# Design review: a minibinder against a FAS1-like dehydratase domain

The target was a FAS1-like dehydratase domain-containing protein from Chloroflexota; the sequence used may cover only one domain.

Target sequence: MPPPLISSAEIGHEFGPYDVTIPNARAESYAEAVGGDESPAYGDSLAPLMVVAAALTELIEELGLFSGSLQTVHAGQEVNWSRPIKIGEKVDATGRLSAKSVRRGNHFATVSVSYTDENGVEVGTSSTTIIVTGEDL

The site combined a β-strand available for backbone pairing with a neighbouring, largely hydrophobic surface of helices and loops. The binder was a 73-residue miniprotein.

Starting sequence: SRYYIEVEKEEKDGEYSLRVEVIREKDGKKEVVAEYILRVPVATLGKFMKVQENFMKFWAKTQIKILEDIENQ

Here is the predicted structure of the unmutated complex.
């Protein structure tokens, strides 16, 4: 099996753009998963973490971290949001590998993400730090 | 090792900040091993505010389980 992208990617590697527009059905699934009492409705504002989670899924897949031979720890997450985003509102996520190191077989990676609306205006940022271990690295 | 979470919240100057830390304690020494931070204008919070806090706590606990599994290998 080829090594996952996290092993070979260099700082500055670009991710996306990913379409992280959240349809109502996905907002409902998120609310159920986190134990919310209220169902989201069309036109409601999204919790920032719903959008961030959609981007993170794409990043984890591209980095090759869904492999059963790897263990991944979500060691850091920063989220800075500028305004509400609504269910169904077009949002793109663009990421960049901003930090990477290896220590005692542990691979540390930080991906910085910018979220933009349909007009190209940045509505938020996130920074994700993961620690990955496994024999295939 | 003993793993637990610490939560700090603040609402100041129209900004809501939530910080959840995972602390590893071993032999009387403490280390932050994971940190989750949300900073948003209060206006963004709406009806999902409680959901956000509960989710971040839940997520931190799932990471504790992974960390414990790694330690026991």

At the start, the binder's third strand paired through E35, I37 and R39 with target A75, Q77, V79 and W81. Its helix lay alongside, reaching target Y30, V34, L49 and H74. All structures and outcomes here were predicted computationally, and none was measured. Each step was made on, and compared with, the best design so far, called the reference.

## 1. L38W and W59S

Replacing L38 with tryptophan and W59 with serine had a negative predicted effect. On the binder's strand, W38 kept leucine's contact with target V79 and added P48, L49 and V52. On the helix, S59 lost tryptophan's hydrogen bond and packing with target H74. That loss may have outweighed the added packing, though the two replacements were not separated.

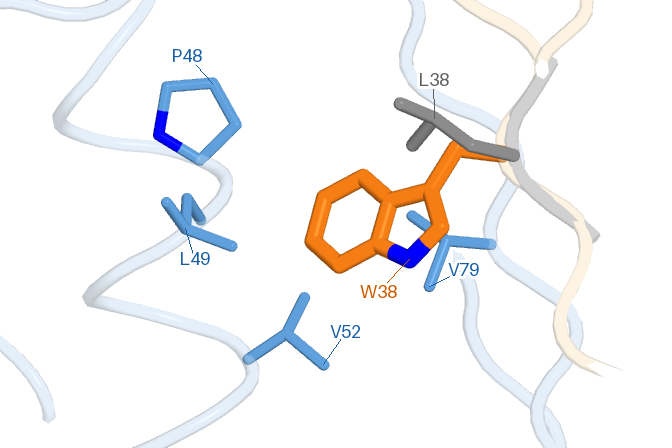
L38W, with the old side chain in gray, the new one in orange, and target P48, L49, V52 and V79 in blue. These views use one predicted model apiece and draw its polar contacts as dashes; the description keeps to bonds found in a majority of the models.

## 2. E35N and Y36S

The strand replacements E35N and Y36S together ranked worse. N35 preserved the backbone hydrogen bonds to target A75 and Q77. Y36 had rested against target H74 and hydrogen-bonded to its backbone, whereas serine only grazed Q77, making the missing tyrosine the likelier cause.

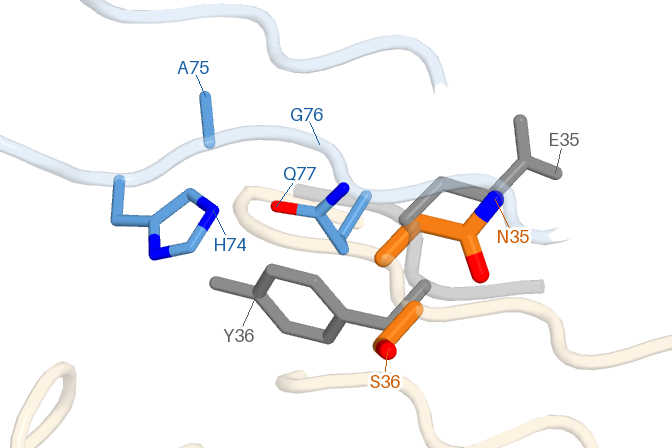
E35N and Y36S beside target H74, A75, G76 and Q77.

## 3. F55I

With F55I, predicted binding was improved, and this design became the reference. Isoleucine met the same target residues from the helix as phenylalanine had: Y30, V34 and L49. Nearby, binder Q52 gained a hydrogen bond to the target L49 backbone and binder N54 reached target V34, although W59 lost its hydrogen bond to target H74. The smaller, branched side chain may have let the helix settle better on this hydrophobic patch.

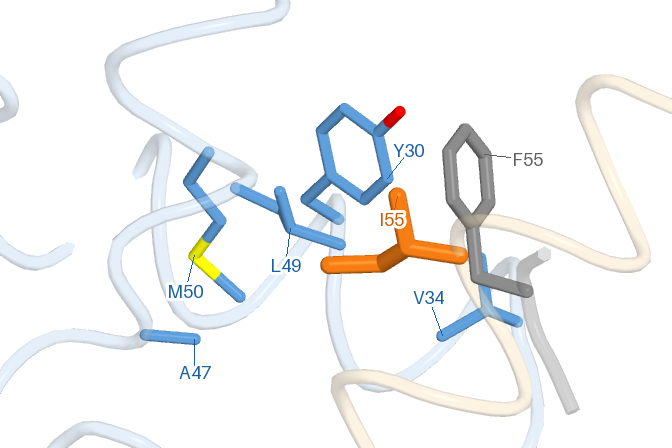
F55I among target Y30, V34, A47, L49 and M50.

## 4. L38E and P41A

Combining L38E with P41A was predicted to be harmless, and the reference stood. E38 exchanged leucine's contact with target V79 for L49 and W81, hydrogen-bonding to the latter. A41 formed a backbone hydrogen bond with target W81, which proline, lacking an amide hydrogen, had only brushed. Binder T44 lost target R83 and P84, perhaps offsetting these additions.

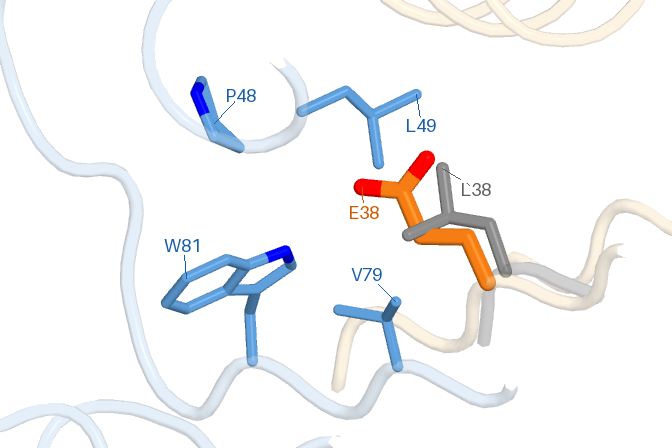
L38E near target P48, L49, V79 and W81.

## 5. K61R

K61R left predicted binding essentially unchanged and was not kept. Neither lysine nor arginine made lasting contact with the target from this helix position, and the positive charge was conserved.

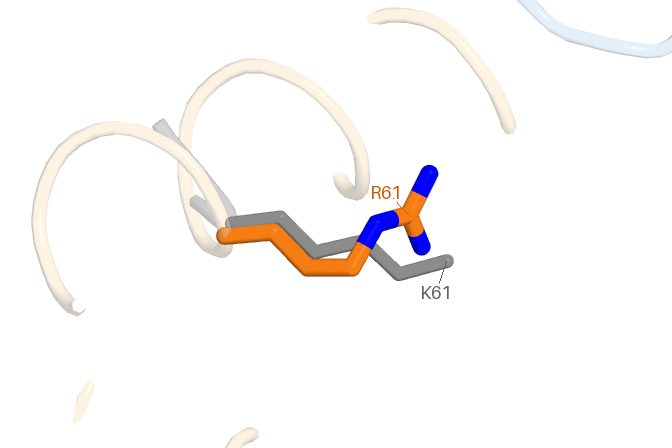
K61R, with no target residue near enough to be drawn.

## 6. W59T

W59T was predicted to be harmful. The tryptophan had spanned target A53, H74 and Q77, bridging a helix and the strand, while threonine reached only H74. This single replacement suggested that the position needed a large side chain, and that W59S had contributed to the loss in step 1.

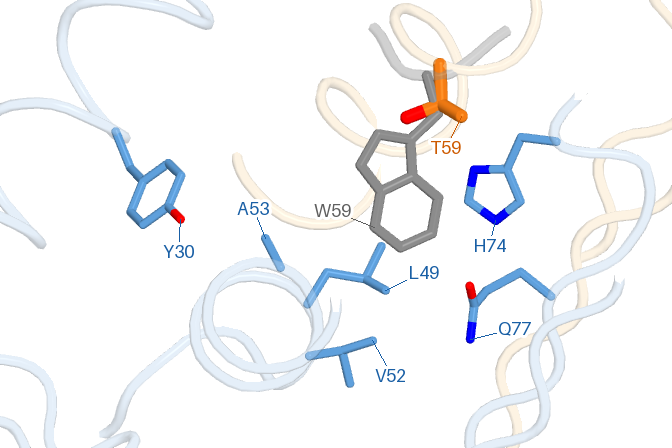
W59T facing target Y30, L49, V52, A53, H74 and Q77.

## 7. E35D and R39K

The design carrying E35D and R39K ranked about level with the reference and was set aside. Both positions kept their charge and their backbone pairing with the target strand. Lysine did not reproduce arginine's salt bridge to target E78, which suggested that this ion pair contributed little.

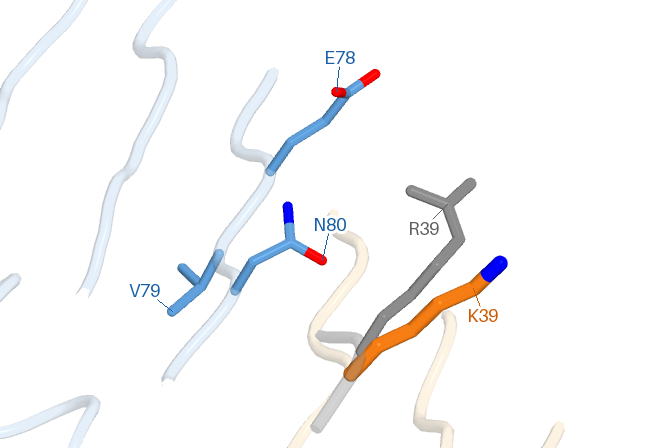
R39K alongside target E78, V79 and N80.

## 8. Y36E and N54Y

Y36E with N54Y produced a large predicted loss. In the reference, Y36 had lain against target H74, G76 and Q77, and N54 had touched target V34 and hydrogen-bonded to its backbone. The variant could not be placed reliably on the target, so its contacts were unknown and neither replacement could be singled out.

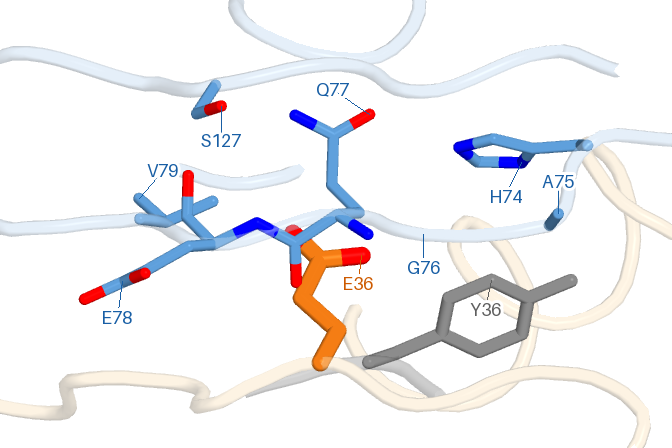
Y36E, with the variant overlaid on the earlier design's pose, near target H74 through V79 and S127.

## 9. Y36T

Y36T alone ranked far worse. Threonine retained contact with target Q77 but gave up the packing on H74 and G76 and the hydrogen bond to the H74 backbone. Binder Q52 also lost its hydrogen bond to target L49. Although threonine suits strands and carries a hydroxyl, it was probably too short to stand in for tyrosine.

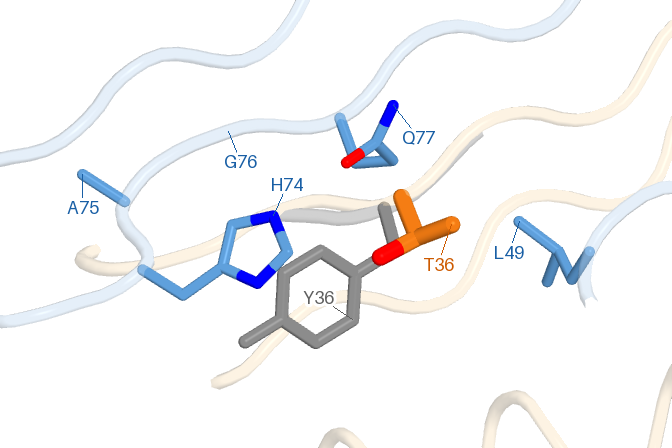
Y36T with target L49, H74, A75, G76 and Q77.

## 10. F48M and V51L

The predicted effect of F48M with V51L was positive, and both joined F55I in the reference. M48 kept phenylalanine's contacts with target S45 and A47, exchanging P40 for Y42 and L46. Valine had only skimmed target A47 and M50, whereas the longer L51 lay against E38, P40 and A47. Binder W59 also gained a hydrogen bond to target Y30 and contact with L49. The pair appeared to fit the helix more closely to the target's loop, but their separate shares were unresolved.

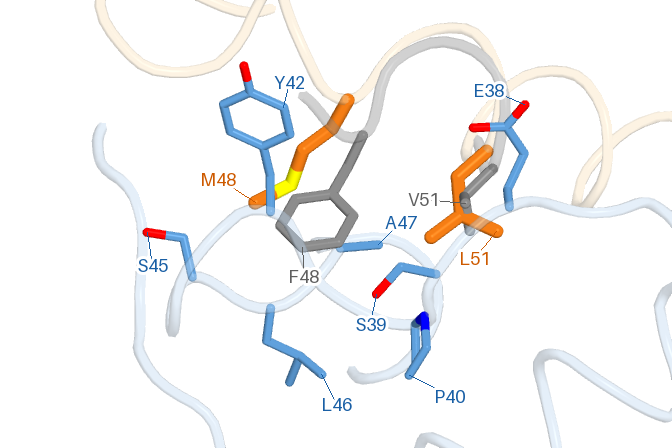
F48M and V51L beside target E38, P40, Y42, S45, L46 and A47.

## 11. Y36R

Predicted binding was sharply reduced by Y36R. Arginine reached target L49 and hydrogen-bonded to Q77, but tyrosine's interactions with H74 and G76 disappeared. Binder W59 also lost its hold on target Y30, L49 and Q77. Length and hydrogen bonding were apparently not enough: the position seemed to need tyrosine's flat ring and the placement of its hydroxyl.

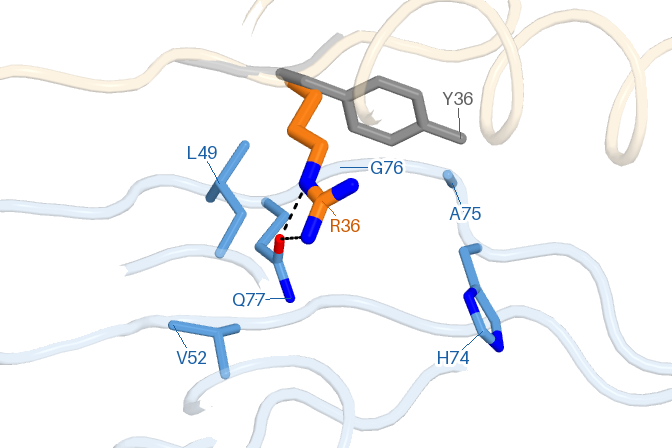
Y36R near target L49, V52 and H74 through Q77.

## 12. Q52I and I70E

The helix replacements Q52I and I70E gave a predicted loss. I52 touched target P48 and L49 instead of A47 and L49, and its nonpolar side chain could not make glutamine's hydrogen bond to the L49 backbone. E70 still met target Q71, as isoleucine had. Binder I55, Q63 and L67 lost packing on target V34, H74 and V73, respectively. The missing hydrogen bond was a plausible cause, though either replacement could have disturbed the helix.

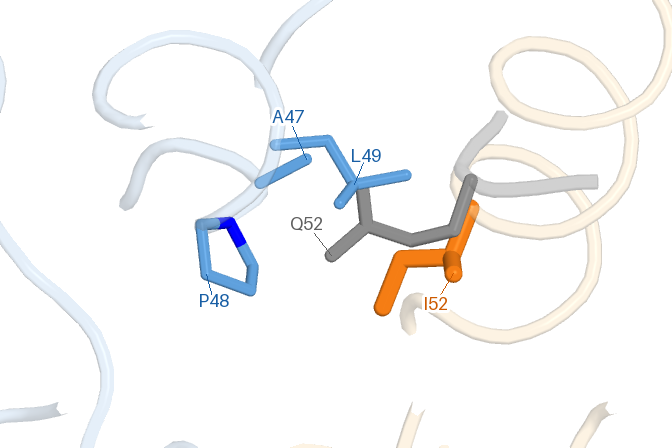
Q52I next to target A47, P48 and L49.

## 13. M48R and L51I

M48R together with L51I had a roughly neutral predicted effect, so M48 and L51 stayed. Arginine traded much of methionine's loop packing for a salt bridge to target E38 and hydrogen bonds to the S39 and P40 backbones. I51 kept target E38 and A47, swapped P40 for M50 and added a backbone hydrogen bond with E38. The loop seemed to accept polar contacts in place of hydrophobic ones.

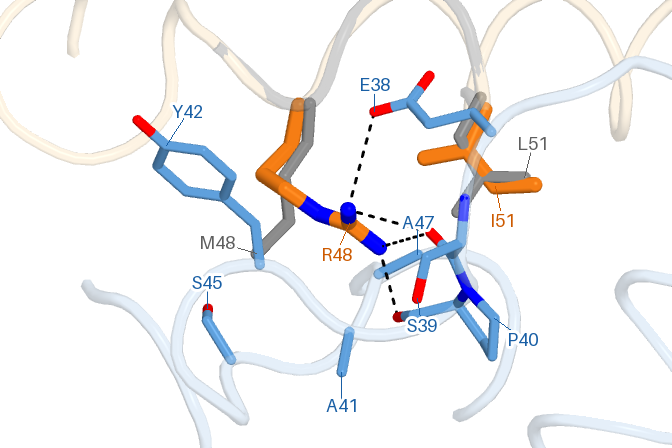
M48R and L51I with target E38 through Y42, S45 and A47.

## 14. I37L and F58N

Pairing I37L with F58N had a strongly negative predicted effect. L37 maintained the backbone pairing with target Q77 and V79 and the contact with E78, while N58 lost phenylalanine's contact with target V34. Binder Y36 also left target H74 and G76 for L49 and V79. Either the lost hydrophobic cover or the displaced tyrosine could have been responsible, and neither replacement was tested alone.

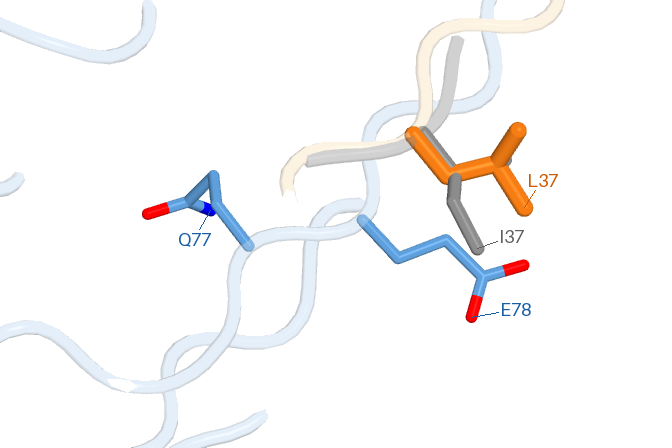
I37L beside target Q77 and E78.

## 15. L38I

L38I was predicted to be harmless but was not carried forward. Like leucine, isoleucine sat against target L49 and V79, as expected for a similar hydrophobic side chain. Binder I37 lost contact with target E78 at no evident cost.

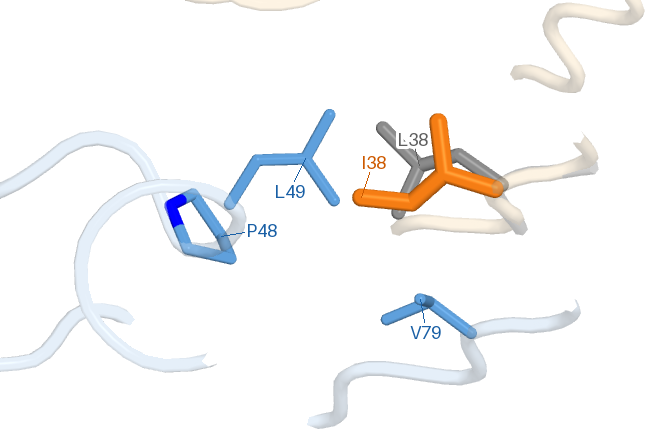
L38I facing target P48, L49 and V79.

## 16. K47P

After K47P, predicted binding was about unchanged, and the reference was retained. Proline rested on target Y42, which lysine had scarcely reached. Proline often disrupts helices, but its place near the beginning of this one may have made it tolerable.

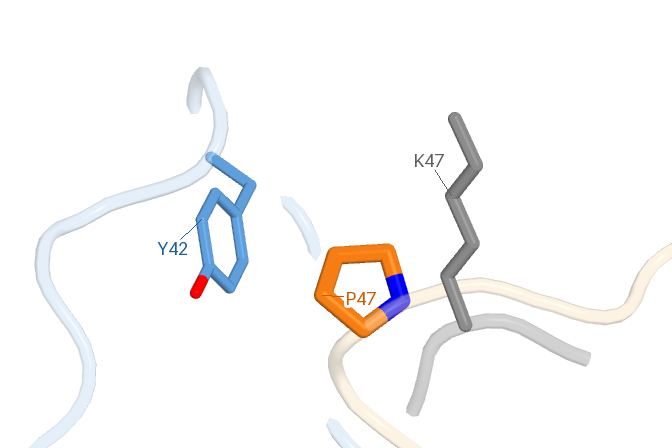
K47P next to target Y42.

## 17. E35T and I55L

The combination of E35T and I55L ranked worse. T35 kept the backbone pairing with target A75 and Q77, and L55 matched isoleucine's contacts with target Y30, V34, L49 and M50, so these contacts did not explain the result. Elsewhere, binder L51 lost target A47 and binder W59 lost its hydrogen bond to target Y30, while N54 gained one to target V34. A small shift of the helix was possible, but the cause remained uncertain.

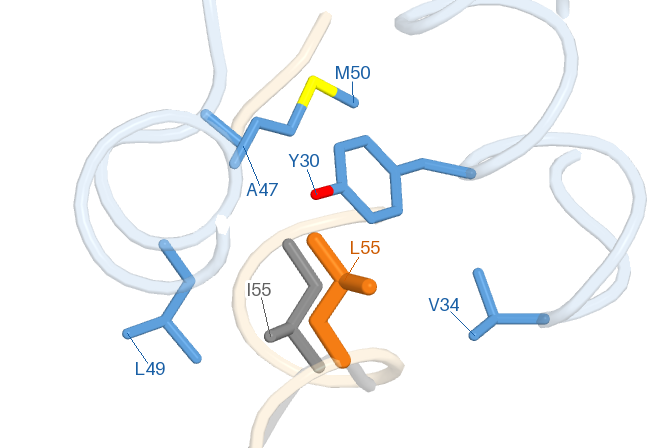
I55L among target Y30, V34, A47, L49 and M50.

## The resulting design

The best design was the reference from step 10, carrying F48M, V51L and F55I. It ranked far better than the start, and its interface was predicted with confidence.

Final sequence: SRYYIEVEKEEKDGEYSLRVEVIREKDGKKEVVAEYILRVPVATLGKMMKLQENIMKFWAKTQIKILEDIENQ

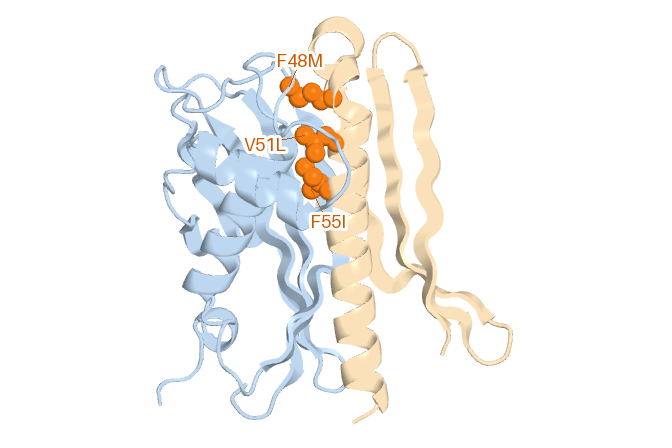
The final complex, with the target in pale blue, the binder in pale orange, and the side chains from F48M, V51L and F55I as orange spheres.

## What this target wants from a binder

The predictions favored a binder strand paired through positions 35, 37 and 39 with target A75, Q77, V79 and W81. Conservative replacements at 35 and 39 were tolerated, as was some variety at 38. Backbone pairing was not sufficient, however. The clearest preference was for tyrosine at binder position 36, lying over target H74, G76 and Q77 and hydrogen-bonding to the H74 backbone.

On the binder's helix, the predictions favored a large aromatic, tryptophan, at 59 and isoleucine at 55 against target Y30, V34, L49 and M50. The target loop from E38 to A47 accepted either methionine with leucine or arginine with isoleucine at binder positions 48 and 51. A hydrogen-bonding glutamine at 52 and a hydrophobic phenylalanine at 58 also looked worth keeping, though that evidence came only from paired replacements.

The changes to avoid, on these predictions, were small polar or charged residues at binder position 36, small residues at 59, and probably any replacement that draws binder Y36 away from target H74.